Client: A phenylalanine sits on a loop of my target, the molybdopterin synthase sulfur carrier subunit from the Bacteroidota/Chlorobiota group. I have a 94-residue minibinder for that site.

The target sequence is: MISVNVKFFGPLRDAVKQDELTLDLPDVSTGEEAFGRLVALSPDLKKWRPSVRLAVNLEYVQFSHSLKSGDELSFIPPVSGG

The starting binder is: PLLEVIRKELRKAYEISENGKRLDDFLTLFAIRIKASVKENPELAKEFEKLLRKNGMSGLKAILARIVEENPNASAEEIIDKAVEEFRKLLESQ

Structure prediction before any mutation:
Amino acid sequence: MISVNVKFFGPLRDAVKQDELTLDLPDVSTGEEAFGRLVALSPDLKKWRPSVRLAVNLEYVQFSHSLKSGDELSFIPPVSGG
Amino acid sequence: PLLEVIRKELRKAYEISENGKRLDDFLTLFAIRIKASVKENPELAKEFEKLLRKNGMSGLKAILARIVEENPNASAEEIIDKAVEEFRKLLESQ
């Protein structure tokens, strides 16, 4: 198990109704698996997957990026209020 | 050109943060965005490193936080203009 901290911004925060949370994930997990787990908790997130970007420890990464315990994940919505 | 990139990224971060209502969002998003934007241009990256040299990213965030907190009724453009001016002063003090 690894434990990661997740931060939400803009409409994603509204969808989960939280600023942040902690996820426990299998030892071999990616950003895609983290987002899937979040969708299970808050289904309204699913529609954002195509437009959201992932940052890990303040650096943009692809959703295929492997996670480590203690990572900080930020899911960043697109600009312009859409 | 660095200050122009900074202005653009500040504006985008400010918009996503509900025009600064979510101060932590503004600060975090700017840090992420500006690092990514300057990475593509070695000259911009070097100049941004000068900006970070005395204060680090945390110092730049502190400046932004102060501007937002001291100007609760300012427009987005007023906040961005003030921020760019402060960063210009830091670059000139090198």
């Amino acid at each position: 198990m690894i434990s990661v901290n997740v931060k939400f911004f803009g409409p994603l925060r509204d969808a989960v109704k939280q600023d942040e949370l902690t996820l426990d994930l299998p030892d071999v997990s990616t950003g895609e698996e983290a987002f899937g787990r979040l969708v299970a908790l808050s289904p309204d997130l699913k529609k954002w997957r195509p437009s959201v970007r992932l940052a890990v420890n303040l650096e943009y990464v692809q959703f295929s990026h492997s996670l480590k315990s203690g990572d900080e994940l930020s899911f960043i919505p697109p600009v312009s209020g859409g | 050109p660095l200050l122009e990139v900074i202005r653009k990224e500040l504006r985008k971060a400010y918009e996503i943060s509900e025009n600064g209502k979510r101060l932590d969002d503004f600060l975090t998003l700017f840090a992420i965005r500006i690092k990514a934007s300057v990475k593509e241009n070695p000259e911009l990256a070097k100049e941004f490193e000068k900006l970070l040299r005395k204060n680090g990213m945390s110092g730049l965030k502190a400046i932004l936080a102060r501007i937002v907190e001291e100007n609760p009724n300012a427009s987005a453009e007023e906040i961005i203009d003030k921020a760019v001016e402060e960063f210009r002063k830091l670059l000139e003090s090198q």

Consultant: That is target Phe9. The binder's second helix lies across it and the nearby Ala55, Leu58, Tyr60 and Ile76, while its first helix meets Pro77 and Val79. All structures here are computed, and effects on binding are inferred from scoring their interfaces, not measured.

Client: What does glycine in place of binder Lys39, in helix 2, do?

Consultant: It is predicted to be tolerated. The lysine only grazes target Glu59, and glycine makes no lasting contact, so little seems to be at stake. A tie is not carried forward, so Lys39 stays.

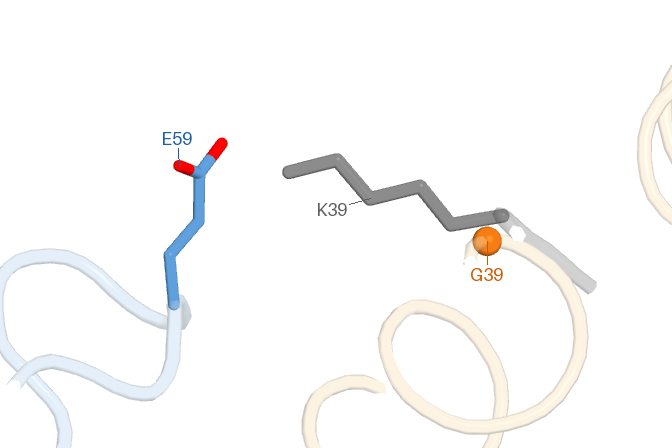
Glycine in place of Lys39 near target Glu59, with the old side chain gray, the new one orange and target residues blue. Throughout, dashed lines are the polar contacts of just the one model drawn; some don't hold up in repeat predictions, and the text doesn't count them.

Client: And phenylalanine in place of binder Arg33, in the same helix?

Consultant: Predicted affinity rises. Arginine only brushes target Tyr60 and Val79, whereas the ring settles against Tyr60 and Ile76, although binder Leu29 loses its own contact with Ile76. An aromatic group probably suits this nonpolar patch better than a charged one. The Phe33 variant becomes the best design so far, and the next round builds on it.

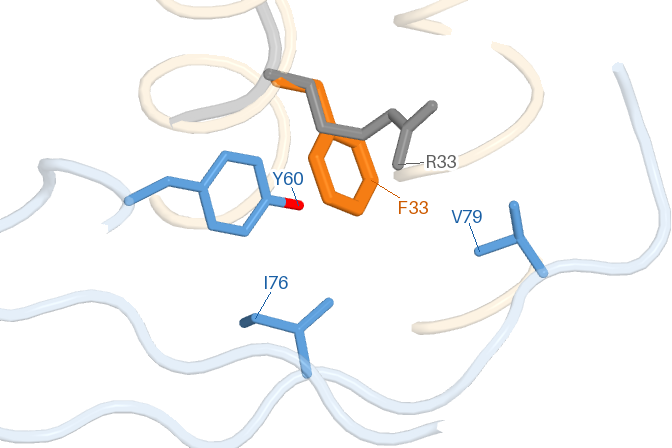
Phenylalanine in place of Arg33, with target Tyr60, Ile76 and Val79.

Client: One turn earlier, what about lysine in place of binder Leu29?

Consultant: That is predicted to be severely damaging. Leucine rests against target Phe9, and with lysine no reliable complex emerges. Burying a charge beside the ring is the likely cost, and Leu29 stays.

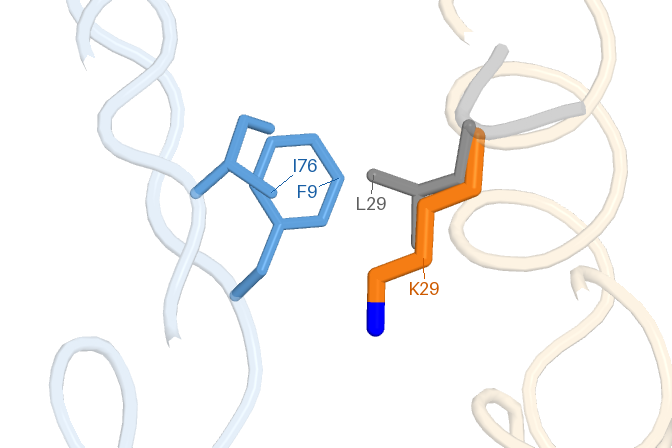
Lysine in place of Leu29, with target Phe9 and Ile76.

Client: How does isoleucine in place of binder Val84, in helix 5, fare?

Consultant: Predicted affinity holds level. Neither side chain keeps contact with the target, so the extra carbon has no evident partner there. Valine remains.

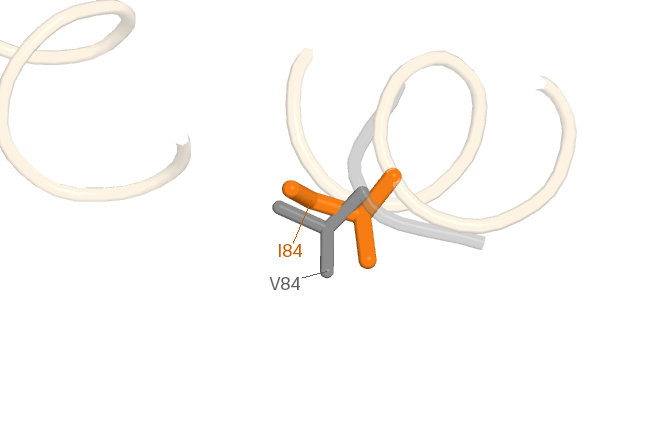
Isoleucine in place of Val84, with no target residue close enough to draw.

Client: What about serine in place of binder Lys8, in helix 1?

Consultant: It is about equal by the score. Neither residue engages the target steadily. A salt bridge appears elsewhere, between binder Glu18 and target Arg13, but brings no net gain, and Lys8 is retained.

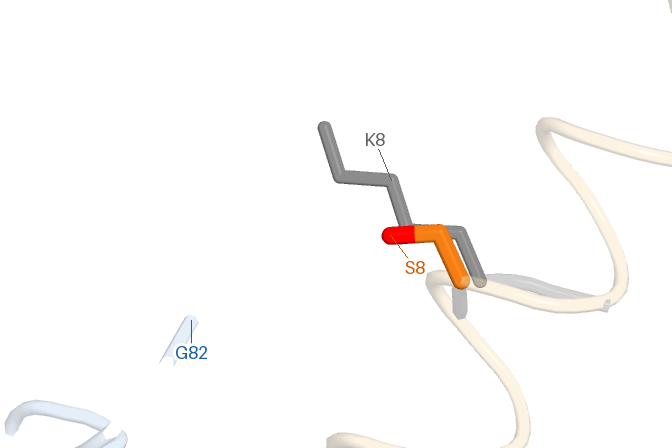
Serine in place of Lys8, with target Gly82.

Client: And glutamine in place of binder Leu29?

Consultant: It is expected to reduce affinity sharply. Leucine's contact with target Phe9 again gives way to a complex that cannot be modelled with confidence. Glutamine is neutral, so charge alone cannot explain both results at this position. It seems to need a nonpolar side chain, and leucine stays.

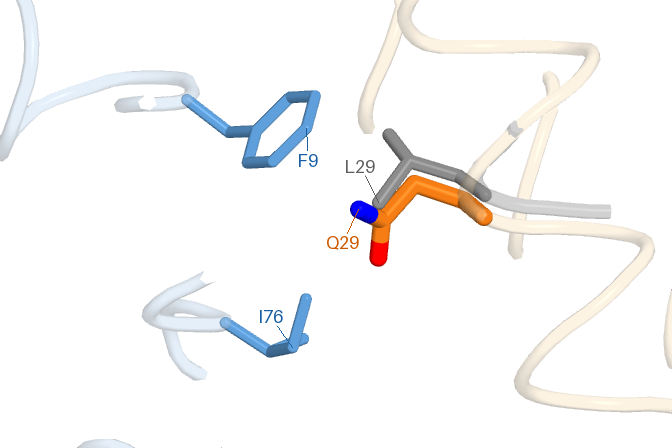
Glutamine in place of Leu29, with target Phe9 and Ile76.

Client: What happens with proline in place of binder Ala76, in helix 5?

Consultant: The mutation is predicted to be tolerated. Neither residue has a stable target contact. Proline often disrupts helices, but this one lies near the helix start, where it usually fits more easily. It is not adopted.

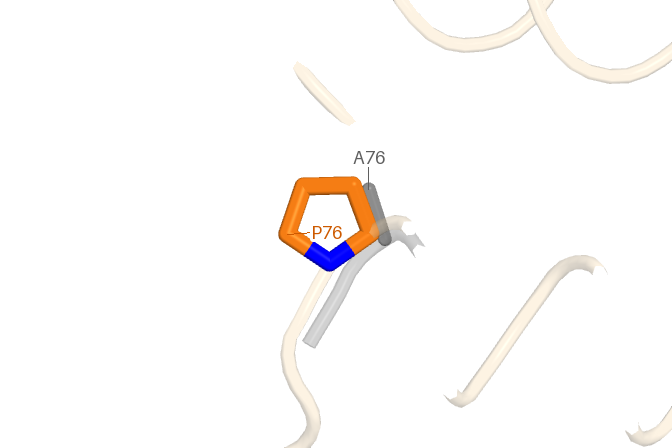
Proline in place of Ala76, with no target residue close enough to draw.

Client: And leucine in place of binder Ile16, in helix 1?

Consultant: Predicted affinity hardly moves. Isoleucine lies against target Pro77 and Val79, while leucine keeps only Pro77. The exact branching appears to matter little, and Ile16 remains.

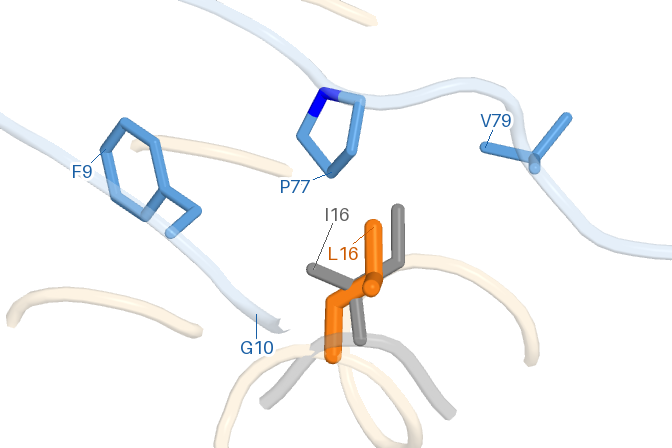
Leucine in place of Ile16, with target Phe9, Gly10, Pro77 and Val79.

Client: Next door, what of aspartate in place of binder Glu15?

Consultant: It is neither superior nor inferior by the score. Glutamate has only a faint contact with target Gly81, which the shorter acid loses. That contact probably contributes little, and the design is unchanged.

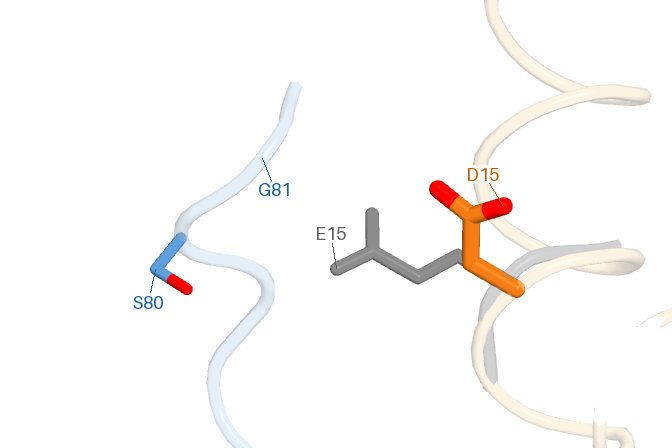
Aspartate in place of Glu15, with target Ser80 and Gly81.

Client: What does glutamate in place of binder Ala31, in helix 2, do?

Consultant: It is predicted to be advantageous. Alanine has no steady partner, while glutamate just reaches target Leu58, and binder Leu29 regains its contact with Ile76. Such modest changes explain the gain only in part. Glu31 joins Phe33 in the best design so far.

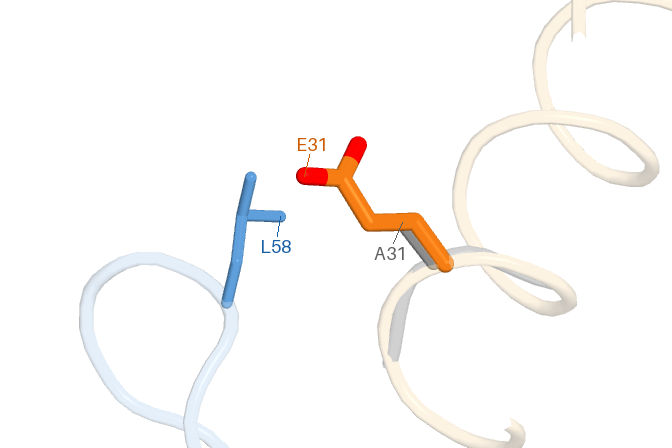
Glutamate in place of Ala31, with target Leu58.

Client: How about methionine in place of binder Asp25, early in that helix?

Consultant: Predicted affinity falls steeply. Aspartate both leans on target Phe9 and forms a salt bridge with Arg13, and methionine yields no trustworthy binding arrangement. It could offer the ring a nonpolar surface but cannot pair with arginine, so the lost charge is a plausible cause. Asp25 stays.

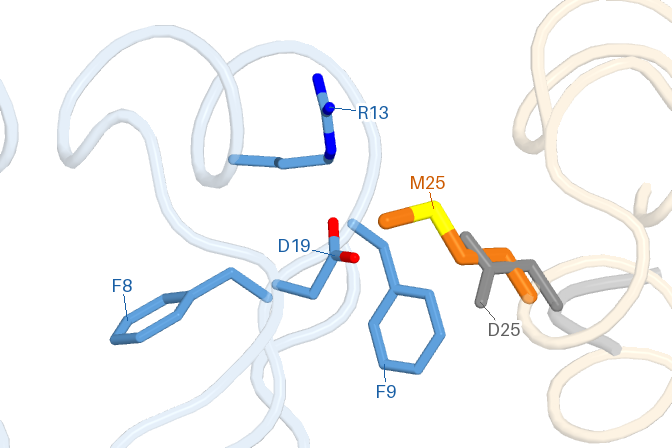
Methionine in place of Asp25, with target Phe8, Phe9, Arg13 and Asp19.

Client: And glycine in place of binder Ala36, further along?

Consultant: That is expected to enhance affinity. Alanine presses on target Tyr60, which glycine scarcely meets. Meanwhile binder Glu31 now packs against Leu58 and binder Lys35 against Glu59, though Leu29 lets go of Ile76. Removing the methyl group may let the helix settle closer to the target's loop. Gly36 is added to the best design so far.

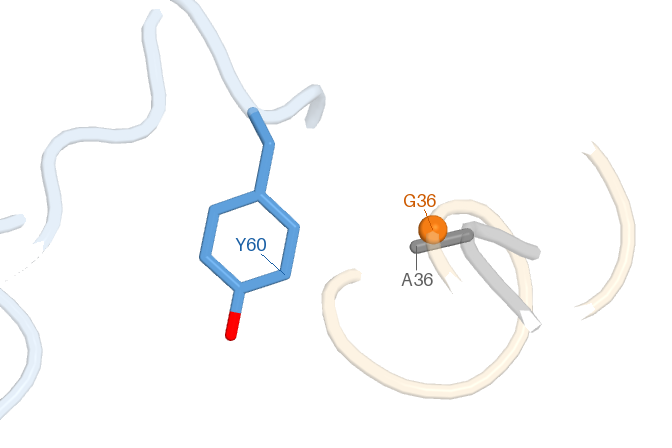
Glycine in place of Ala36, with target Tyr60.

Client: What about histidine in place of binder Arg22, in the loop before helix 2?

Consultant: Predicted affinity decreases. Arginine lies against target Arg13 despite their like charges, and by this stage also forms a salt bridge with target Asp19. Histidine keeps the Arg13 contact and adds a hydrogen bond, but loses Asp19. Binder Glu18, paired with Arg13 in the best design so far, loses that bridge and sits near the like-charged target Asp14. Binder Lys35 also loses its packing on Glu59. Arg22 stays.

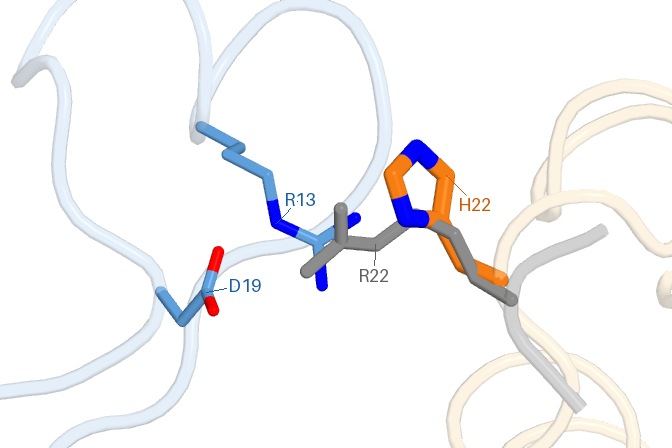
Histidine in place of Arg22, with target Arg13 and Asp19.

Client: And tyrosine in place of Arg22?

Consultant: It is inferior by the score. The ring lies against target Arg13, but the Asp19 bridge goes, as do the Glu18 bridge and the Lys35 packing. Binder Leu29 and Ile32 gain contacts with target Ile76, apparently too little to compensate. Tyrosine is set aside.

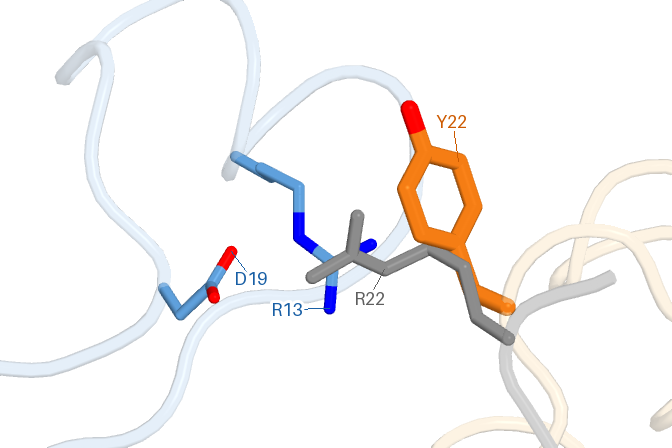
Tyrosine in place of Arg22, with target Arg13 and Asp19.

Client: What does serine in place of binder Gly36 do?

Consultant: It is predicted to be damaging. Serine restores fuller contact with target Tyr60, yet binder Glu31 and Lys35 lose their packing against Leu58 and Glu59. As with alanine, even a small side chain seems to hold the helix away. Glycine stays.

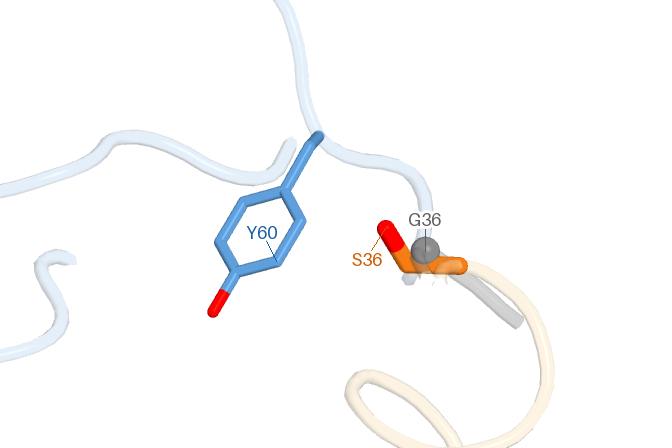
Serine in place of Gly36, with target Tyr60.

Client: And glutamate in place of binder Ile32, in the middle of helix 2?

Consultant: Predicted affinity decreases drastically. Isoleucine nestles among target Ala55, Leu58 and Tyr60, and the glutamate variant has no dependable placement on the target. A carboxylate would probably shed its water in that nonpolar hollow for little return. Ile32 is retained.

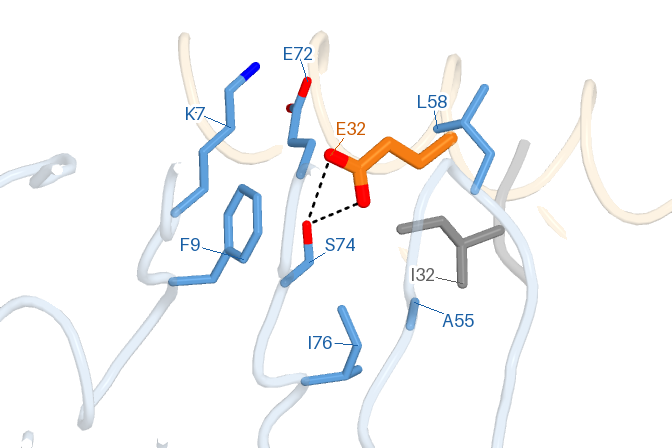
Glutamate in place of Ile32, with target Lys7, Phe9, Ala55, Leu58, Glu72, Ser74 and Ile76.

Client: What about alanine in place of binder Glu31?

Consultant: It is far inferior by the score. Glutamate's packing on target Leu58 dwindles to a graze. More distant contacts go too: the hydrogen bond from binder Glu15 to Ser80, and the packing of binder Ile16 on Pro77 and Phe33 on Tyr60. The loss exceeds the earlier gain from glutamate, which suggests that this position matters more once Gly36 is present. Glu31 stays.

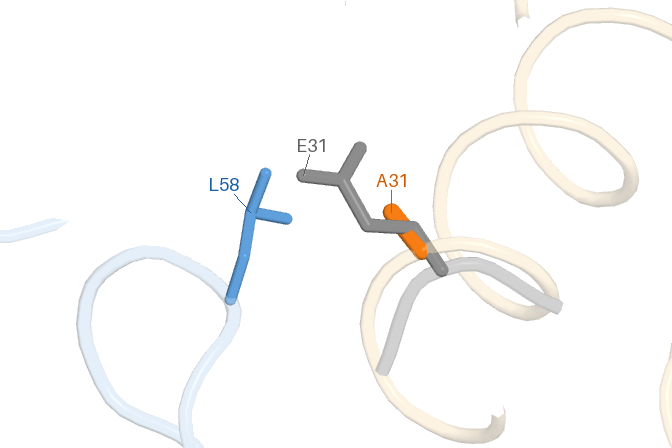
Alanine in place of Glu31, with target Leu58.

Client: How does glutamine in place of binder Arg22 fare?

Consultant: It is expected to reduce affinity. Glutamine hardly reaches target Arg13 and makes no bridge to Asp19, while the Glu18 bridge and the Lys35 packing vanish again. All three replacements share these losses, so arginine's long, positive side chain probably supports a network of charges. It stays.

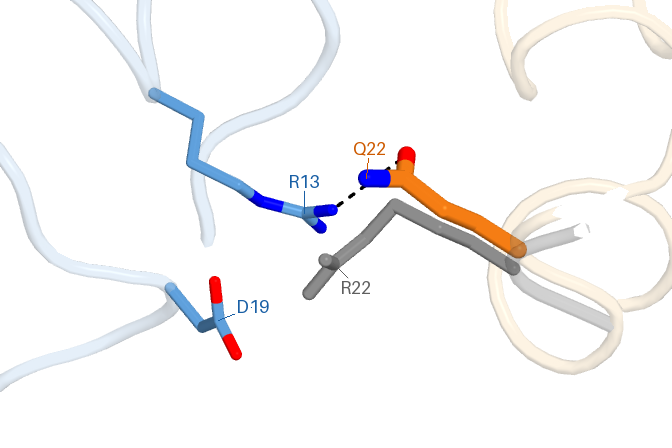
Glutamine in place of Arg22, with target Arg13 and Asp19.

Client: And aspartate in place of binder Glu31?

Consultant: That is predicted to be tolerated. Aspartate only skims target Leu58, and binder Lys35 loses its packing on Glu59. Alanine skims Leu58 too and fares far worse, so the acidic group may matter more than the packing, though the contacts do not show why. Glutamate remains.

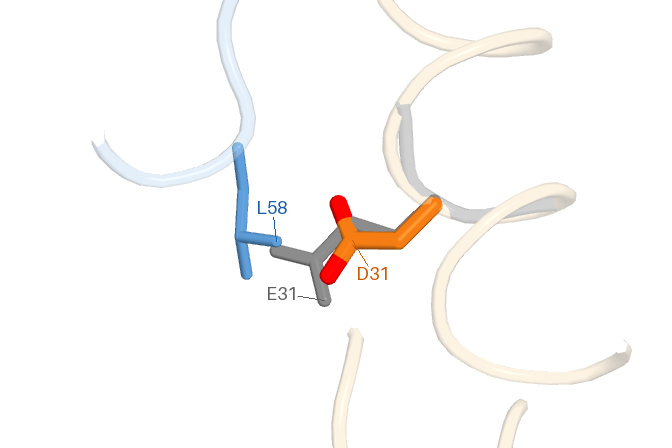
Aspartate in place of Glu31, with target Leu58.

Client: Which design is best overall?

Consultant: The one carrying Glu31, Phe33 and Gly36. It is far superior to the start by the score, and its interface is predicted with confidence.

Its sequence is: PLLEVIRKELRKAYEISENGKRLDDFLTLFEIFIKGSVKENPELAKEFEKLLRKNGMSGLKAILARIVEENPNASAEEIIDKAVEEFRKLLESQ

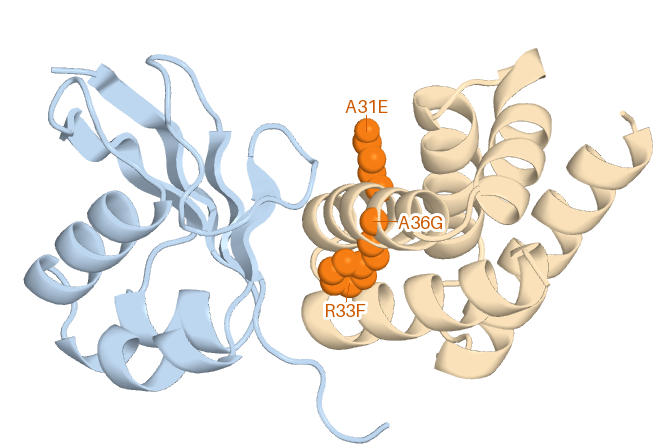
The final complex, with the target pale blue, the binder pale orange and the side chains that differ from the start as orange spheres.

Client: So what does this target want from a binder?

Consultant: The predictions favor a helix with a nonpolar center: binder Leu29 on target Phe9, Ile32 among Ala55, Leu58 and Tyr60, and Phe33 against Tyr60 and Ile76. They favor charges around it, with binder Asp25 and Glu18 paired with target Arg13, Arg22 with Asp19, and Lys35 with Glu59. Binder position 31 does best with an acid, and position 36 with glycine, apparently leaving room for target Tyr60. Helix 1 covers target Pro77 and Val79 and accepts conservative mutations at 15 and 16.

Above all, the predictions argue against polar or charged side chains at binder position 29, an acid at 32, and removing the acid at 25 or 31. Giving up Arg22 or adding a side chain at 36 carries a smaller but clear predicted cost.